# Reading nanobody changes against a Bradyrhizobium protein

The surface this nanobody covers is a patch of helices, loops and a short stretch of strand, with charged side chains beside hydrophobic ones. It belongs to a nuclear transport factor 2 family protein from an unclassified Bradyrhizobium, and the sequence may represent just one domain. Every structure and effect described here is computed, not measured.

Target: MTVMTMPATAIPNYQDVARRYADASNAHDVGAIMAMHSDDTNYHLHGEVEIHRGRKAVTDKFTTQLKQVPDIHFALKSLHGGSDHFVFEAVITYTRNGEKSRFDGIDLITIRDGLVVSKNSYMVKAE

Starting nanobody: EVQLVESGGGVVQPGGSLRLSCVASRITLSDNPMAWYRQTPGNQRDWLATILPDGFANYADSVKGRFTVSRDNAKNTVYLQMNSLRPEDTALYYCRDPSRGYWGQGTLVTVSS

This is the structural model for those sequences.
Amino acid sequence: MTVMTMPATAIPNYQDVARRYADASNAHDVGAIMAMHSDDTNYHLHGEVEIHRGRKAVTDKFTTQLKQVPDIHFALKSLHGGSDHFVFEAVITYTRNGEKSRFDGIDLITIRDGLVVSKNSYMVKAE
Amino acid sequence: EVQLVESGGGVVQPGGSLRLSCVASRITLSDNPMAWYRQTPGNQRDWLATILPDGFANYADSVKGRFTVSRDNAKNTVYLQMNSLRPEDTALYYCRDPSRGYWGQGTLVTVSS
């Protein structure tokens, strides 16, 4: 390893964070998901009015969602990102009232210091 | 009262190694992420690494490959192993519980030839 002159600040590798987050989400492990969130985190599922702010509110929302659709699965299509964010593109599937549904979805996730500080989710029903 | 206490700082030559410790009192660390930061005079605190409860760790590019964060939940302690130290690593080093917002008091690391 040669010594290099580099800036004092550095950028977290969003790919590592994204992979971990996707795995926790598909495991339906709310504890593991929330371990990746900061104390001031927020979550907004667009289409709903409420923005869930703080660890407790976000935990409660994820818990409720996973109970309502316990077979939900996120099949990753693409991942893009930068120094402070990443975007998941995924096919989302679940069963509700005996009917299987498929959605195309985008999650815009902002990271700070290796933790998720905001998640904005957008879903549209696929044919 | 909750305290995070860093220790293990000191003076080392370039290329040397140090291991920092952060011991928590009045809180249990095992359920939370823990992070290390450093600060030079006149500058903002720089994030270095975050370790999750299960041991998964994430690093700033400036220290990746040289620094390793670890935790010993039985001792309520997090560690920062610093190898291949450079003069630009000279700083006051802090641990933080980012889920609760606590900071330690800091431990000084000086890397000088």
């Amino acid at each position: 390893m040669t010594v290099m002159t580099m800036p004092a600040t550095a950028i977290p590798n969003y790919q590592d964070v994204a992979r971990r987050y996707a795995d926790a989400s598909n495991a339906h492990d709310v504890g593991a998901i929330m371990a990746m969130h900061s104390d001031d985190t927020n979550y907004h599922l667009h289409g709903e009015v409420e923005i869930h702010r703080g660890r407790k509110a976000v935990t409660d929302k994820f818990t409720t969602q996973l109970k309502q659709v316990p077979d939900i699965h996120f099949a990753l299509k693409s991942l893009h990102g930068g120094s402070d964010h990443f975007v998941f593109e995924a096919v989302i599937t679940y069963t509700r009232n005996g009917e299987k549904s498929r959605f195309d979805g985008i999650d815009l996730i902002t990271i700070r210091d290796g933790l998720v500080v905001s998640k904005n989710s957008y879903m549209v029903k696929a044919e | 009262e909750v305290q995070l206490v860093e220790s293990g700082g000191g003076v080392v030559q370039p290329g040397g190694s140090l291991r920092l410790s952060c011991v928590a009192s009045r809180i249990t660390l095992s359920d939370n992420p823990m992070a290390w930061y450093r600060q030079t005079p006149g500058n903002q605190r720089d994030w270095l690494a975050t370790i999750l409860p299960d041991g998964f760790a994430n690093y700033a590019d400036s220290v990746k490959g040289r620094f390793t964060v670890s935790r010993d939940n039985a001792k309520n302690t997090v560690y920062l192993q610093m190898n291949s130290l450079r003069p630009e690593d000279t700083a006051l080093y802090y641990c933080r519980d980012p889920s609760r917002g606590y900071w330690g008091q800091g431990t000084l690391v000086t890397v000088s030839s």

Numbering runs sequentially along each chain, without an antibody scheme. Each round changes the working design, the best nanobody so far, and is compared with it.

Round 1. What does T50Y do in CDR2? Prediction: The variant is predicted to bind worse. T50 hydrogen-bonds to the backbone of target D113 and rests against target L115. With tyrosine, no reliable pose emerges, perhaps because the long ring cannot fit where a short hydroxyl side chain does. The change is dropped.

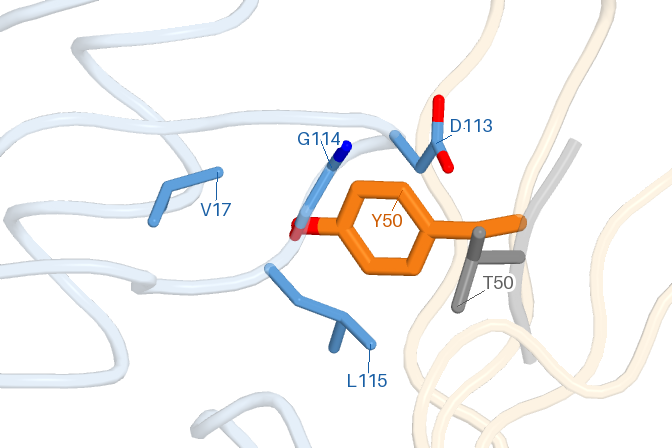
T50Y near target D113, G114 and L115, with the old side chain gray, the new one orange and target residues blue. In every panel, a dashed line is a polar contact in that particular model; only those that persist from model to model count as bonds in the text.

Round 2. How does the CDR2 pair F56D/N58T fare? Prediction: Modelled binding is worse, and the placement becomes uncertain. F56 lies against target D16 and R20, while N58 only grazes target N13, V17 and G114. Aspartate may sacrifice ring packing and repel D16, but neither change is tested alone. Both are discarded.

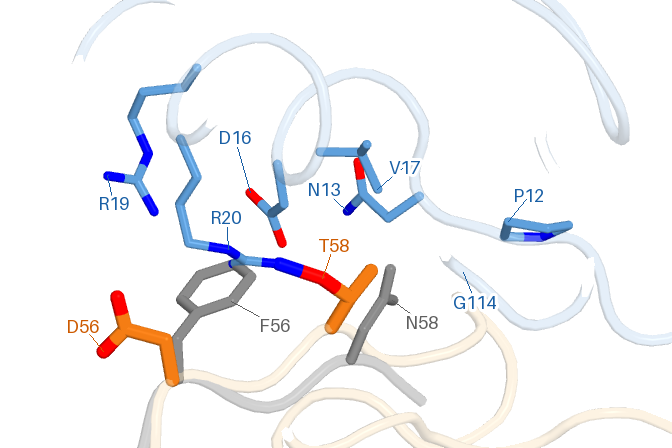
F56D/N58T with target N13, D16, V17, R20 and G114.

Round 3. What follows from L52F in CDR2? Prediction: This nanobody is expected to bind worse. L52 brushes target R20, A35, M36 and L115. Phenylalanine yields no trustworthy pose, suggesting that those light contacts leave too little room for a ring. Leucine stays.

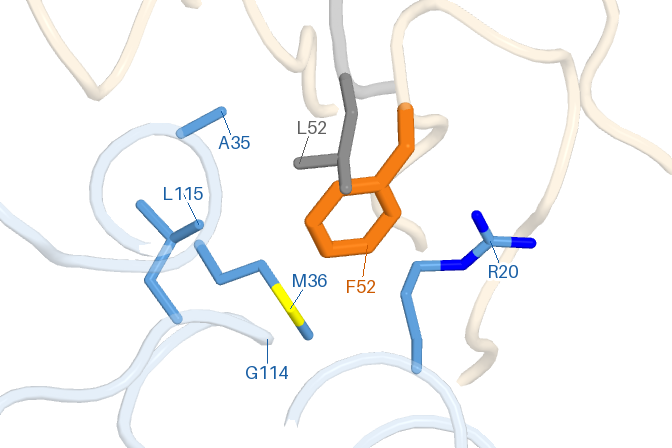
L52F among target R20, A35, M36 and L115.

Round 4. What is the effect of Y59W in CDR2? Prediction: It is predicted to bind better. Y59 has no consistent target contact, whereas the broader tryptophan packs against target M6. The pose also shifts, giving binder R96 a salt bridge to target D39 and binder S99 a backbone hydrogen bond to target R55. The gain may therefore come from several places. Y59W enters the working design.

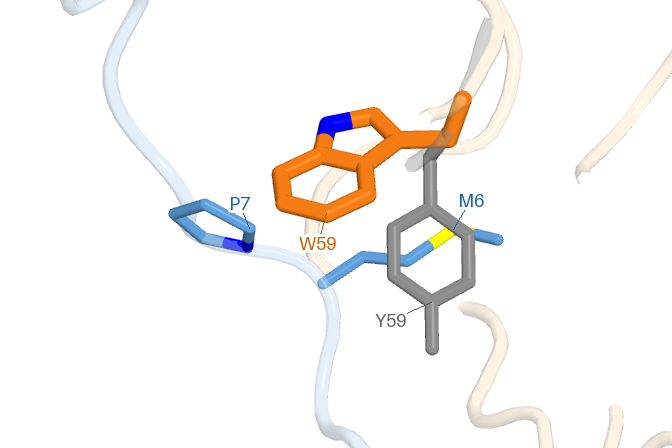
Y59W beside target M6 and P7, with the old binder laid onto the new pose.

Round 5. How does P98N in CDR3 compare? Prediction: Far worse binding is predicted, with no dependable pose. P98 packs against target L115 and shares a backbone hydrogen bond with target D39. Asparagine is more polar and flexible, so it may weaken both the hydrophobic contact and the loop's shape. Proline is retained.

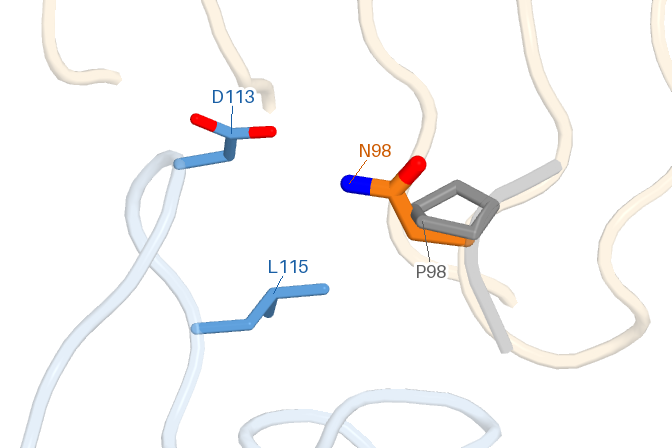
P98N near target D113 and L115, with the variant laid onto the earlier pose.

Round 6. What happens with G55L in CDR2? Prediction: The variant is expected to bind far worse and cannot be placed reliably. G55 only skims target T2 and M4, which explains little. Possibly the loop needs a backbone turn that glycine makes most easily. The change is left behind.

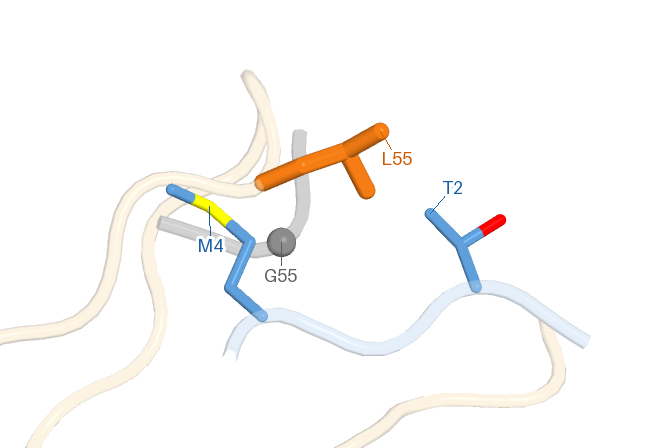
G55L beside target T2 and M4.

Round 7. What does W59I do? Prediction: Computed binding is much worse. W59 leans on target M6, and with isoleucine the pose is no longer well defined. Both residues are hydrophobic, so a flat aromatic ring may matter more than hydrophobicity alone. Tryptophan remains.

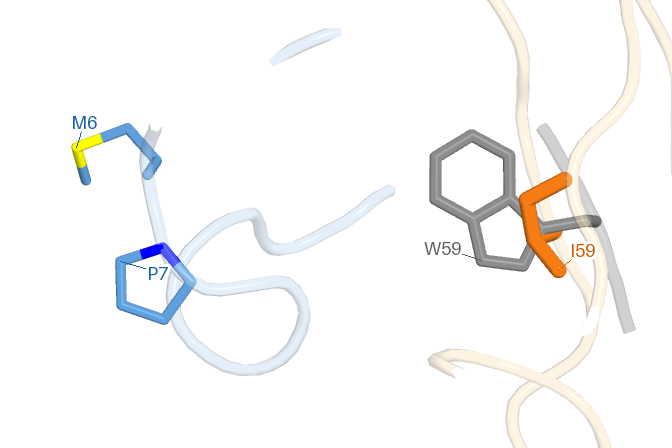
W59I next to target M6 and P7.

Round 8. How does F56Y fare? Prediction: It is predicted to bind far worse. F56 now covers target D16, V17 and R20. Tyrosine adds only a hydroxyl, yet no convincing pose results. The extra polar group may be awkward to accommodate here, and phenylalanine is kept.

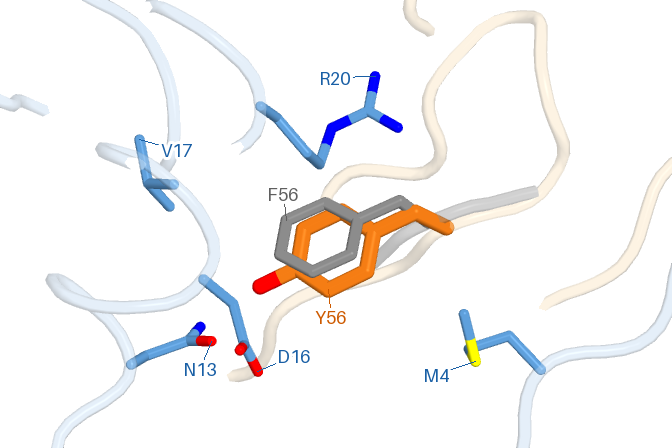
F56Y with target D16, V17 and R20, the variant laid onto the earlier pose.

Round 9. What comes of D54W/G55T in CDR2? Prediction: The pair gives far worse modelled binding and an unresolved placement. Tryptophan removes the charge that lets D54 form a salt bridge with target R20. Threonine replaces the flexible glycine near target T2 and M4. Either could be responsible, and neither is kept.

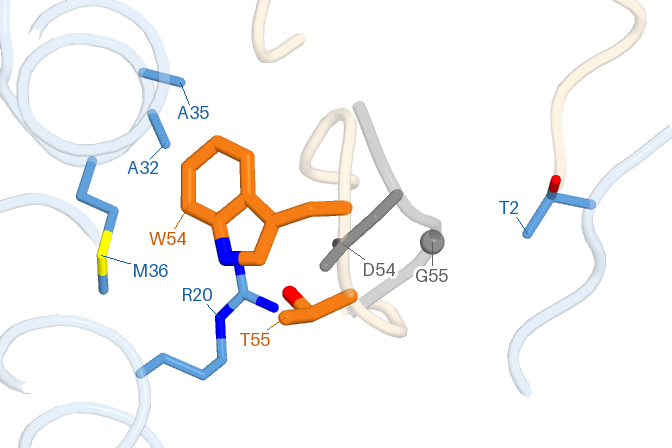
D54W/G55T near target T2, R20, A35 and M36, with the variant laid onto the earlier pose.

Round 10. What about D54S alone? Prediction: Binding is expected to be far worse, without a credible pose. Serine is small and polar but cannot replace the salt bridge from D54 to target R20. Together with round 9, this suggests that the negative charge matters. Aspartate stays.

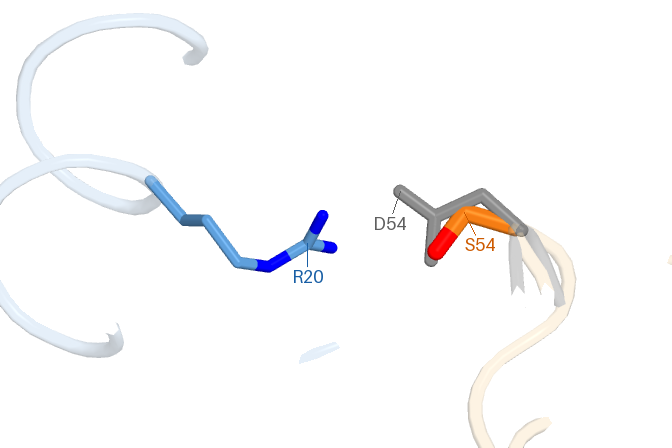
D54S opposite target R20, with the variant laid onto the earlier pose.

Round 11. What is the effect of S99E in CDR3? Prediction: The variant is predicted to bind much worse. S99 touches target R55 and hydrogen-bonds to it through the backbone. Glutamate might seem a natural partner for that arginine, but no reliable pose appears. Repulsion from nearby target D39 is one possible reason. The change is dropped.

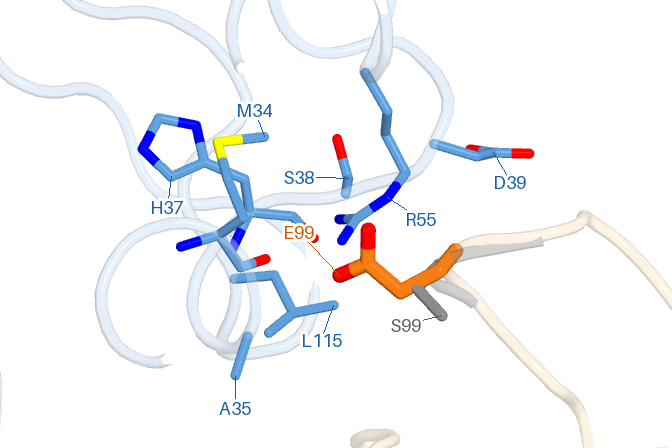
S99E near target D39, R55 and L115, with the variant laid onto the earlier pose.

Round 12. How does P33Y in CDR1 compare? Prediction: Modelled binding is far worse, and the nanobody's position is uncertain. The compact P33 sits against target A35 and L115. Tyrosine may crowd this hydrophobic spot or alter the loop, so the working design keeps proline.

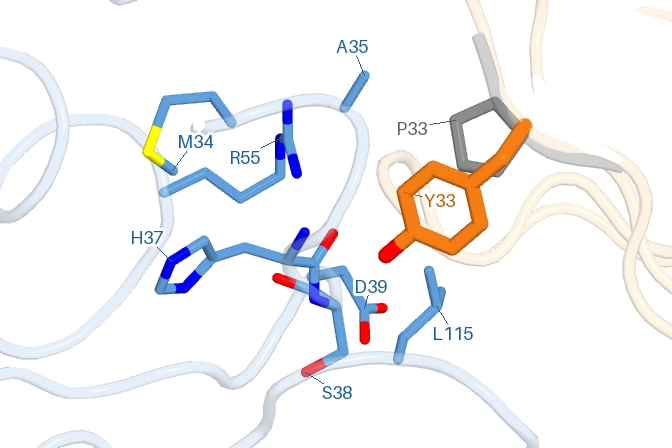
P33Y near target A35 and L115, with the variant laid onto the earlier pose.

Round 13. What does S99R/G101H do in CDR3? Prediction: Better binding is predicted. Position 99 trades its contacts with target R55 for packing against target D39 and L115, though its positive charge lies close to R55. G101 grazes target D39, while H101 has no lasting contact. The pose shifts: binder L52 meets target R20, and binder N58 packs against target V17 and hydrogen-bonds to the target G114 backbone. Binder T50 loses its packing with target L115, binder P53 leaves target A35, and binder R96 loses its bridge to target D39. Arginine plausibly suits the acidic D39, but the pair's contributions cannot be separated. Both changes carry forward.

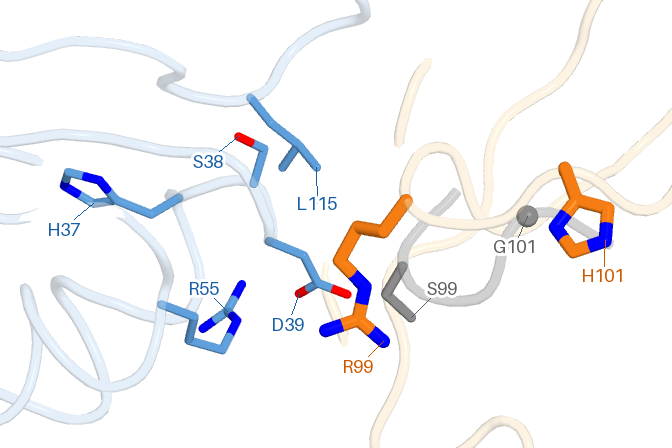
S99R/G101H near target D39, R55 and L115, with the old binder laid onto the new pose.

Round 14. What follows from W59Y? Prediction: The nanobody is predicted to bind far better. In the shifted pose, W59 makes only glancing contact with target N13, whereas Y59 forms a backbone hydrogen bond to it. Binder K64 also packs against N13, and binder L52 moves from target R20 to target M36. The smaller ring may let this region settle closer. Since round 4 favors the opposite swap, the preferred ring appears to depend on the rest of the design. Tyrosine is adopted.

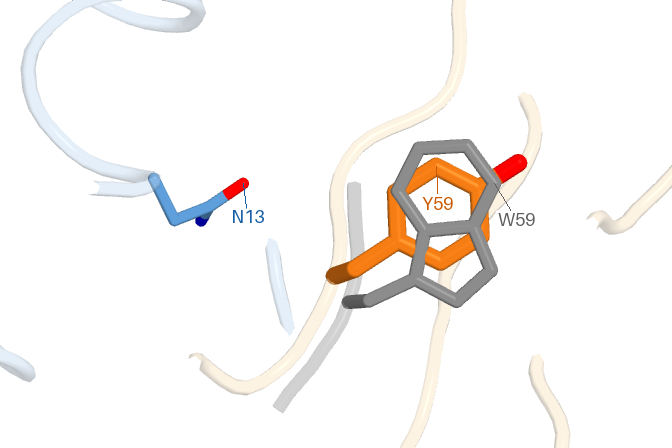
W59Y beside target N13.

Round 15. How does F56Y/R96K, spanning CDR2 and CDR3, fare? Prediction: Far worse binding is expected. Y56 still lies against target R20, and K96 preserves the salt bridge that R96 now makes with target D113, adding some packing. Elsewhere, binder W47 loses its hydrogen bond to the D113 backbone, and binder N58 loses its hydrogen bond to target N13 and its packing with target G114. New packing of W47 against N13 and binder P98 against D113 apparently fails to compensate. Round 8 casts suspicion on F56Y, but R96K is never isolated. Neither is kept.

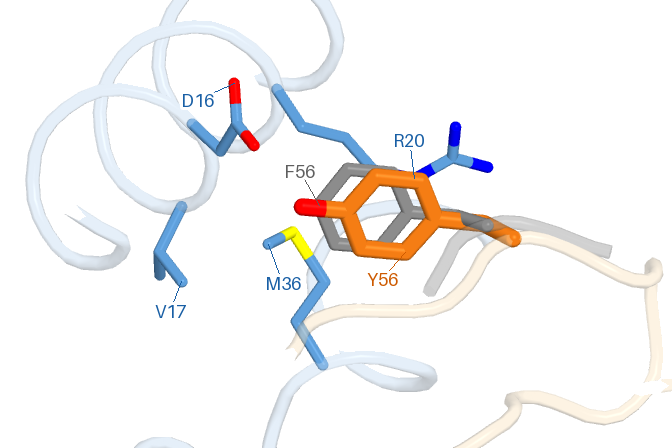
The F56Y change with target D16, V17, R20 and M36.

Round 16. What does L52V do? Prediction: Modelled binding is about the same. L52 contacts target M36, while the shorter valine contacts target A35. Binder P33 gains packing with target L115, and binder F56 with target V17 and M36, perhaps offsetting the smaller side chain. The working design keeps leucine.

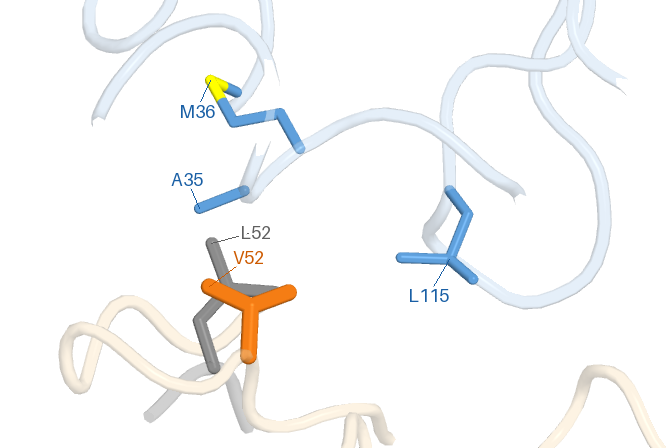
L52V near target A35, M36 and L115.

The best design overall comes from round 14. It differs from the start only by S99R/G101H, has a confidently modelled interface and is predicted to bind far better.

Final nanobody: EVQLVESGGGVVQPGGSLRLSCVASRITLSDNPMAWYRQTPGNQRDWLATILPDGFANYADSVKGRFTVSRDNAKNTVYLQMNSLRPEDTALYYCRDPRRHYWGQGTLVTVSS

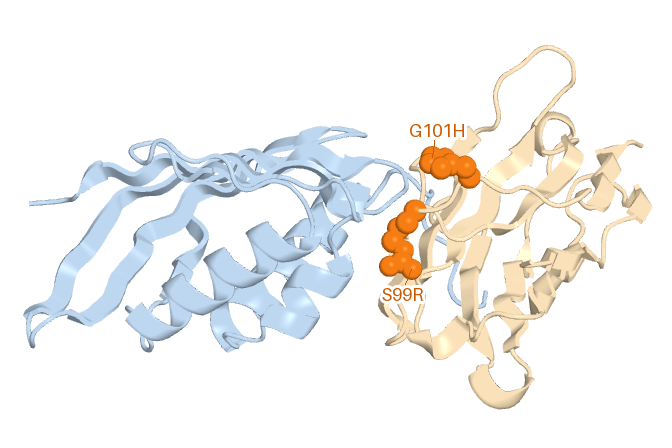
The whole final complex, with the target pale blue, the binder pale orange and side chains that differ from the start as orange spheres.

For this target, the predictions favor complementary charges: binder D54 opposite target R20, binder K64 opposite target D16, binder R96 opposite target D113, and binder R99 and R100 opposite target D39. They also favor hydrogen-bonding groups, with binder Y37, W47 and T50 holding target D113, and binder N58, Y59 and D61 gathered around target N13. Several of these roles rest on modelled contacts alone.

For packing, they favor phenylalanine at binder position 56 against target R20, leucine or valine at 52 near target M36 and A35, and proline at 98 against target L115. Binder position 59 does best with an aromatic ring, tyrosine in the final pose. The predictions argue against bulky rings at binder positions 33, 50 and 52, removing the charge at 54, replacing glycine at 55, adding a hydroxyl at 56 and placing an acid at 99.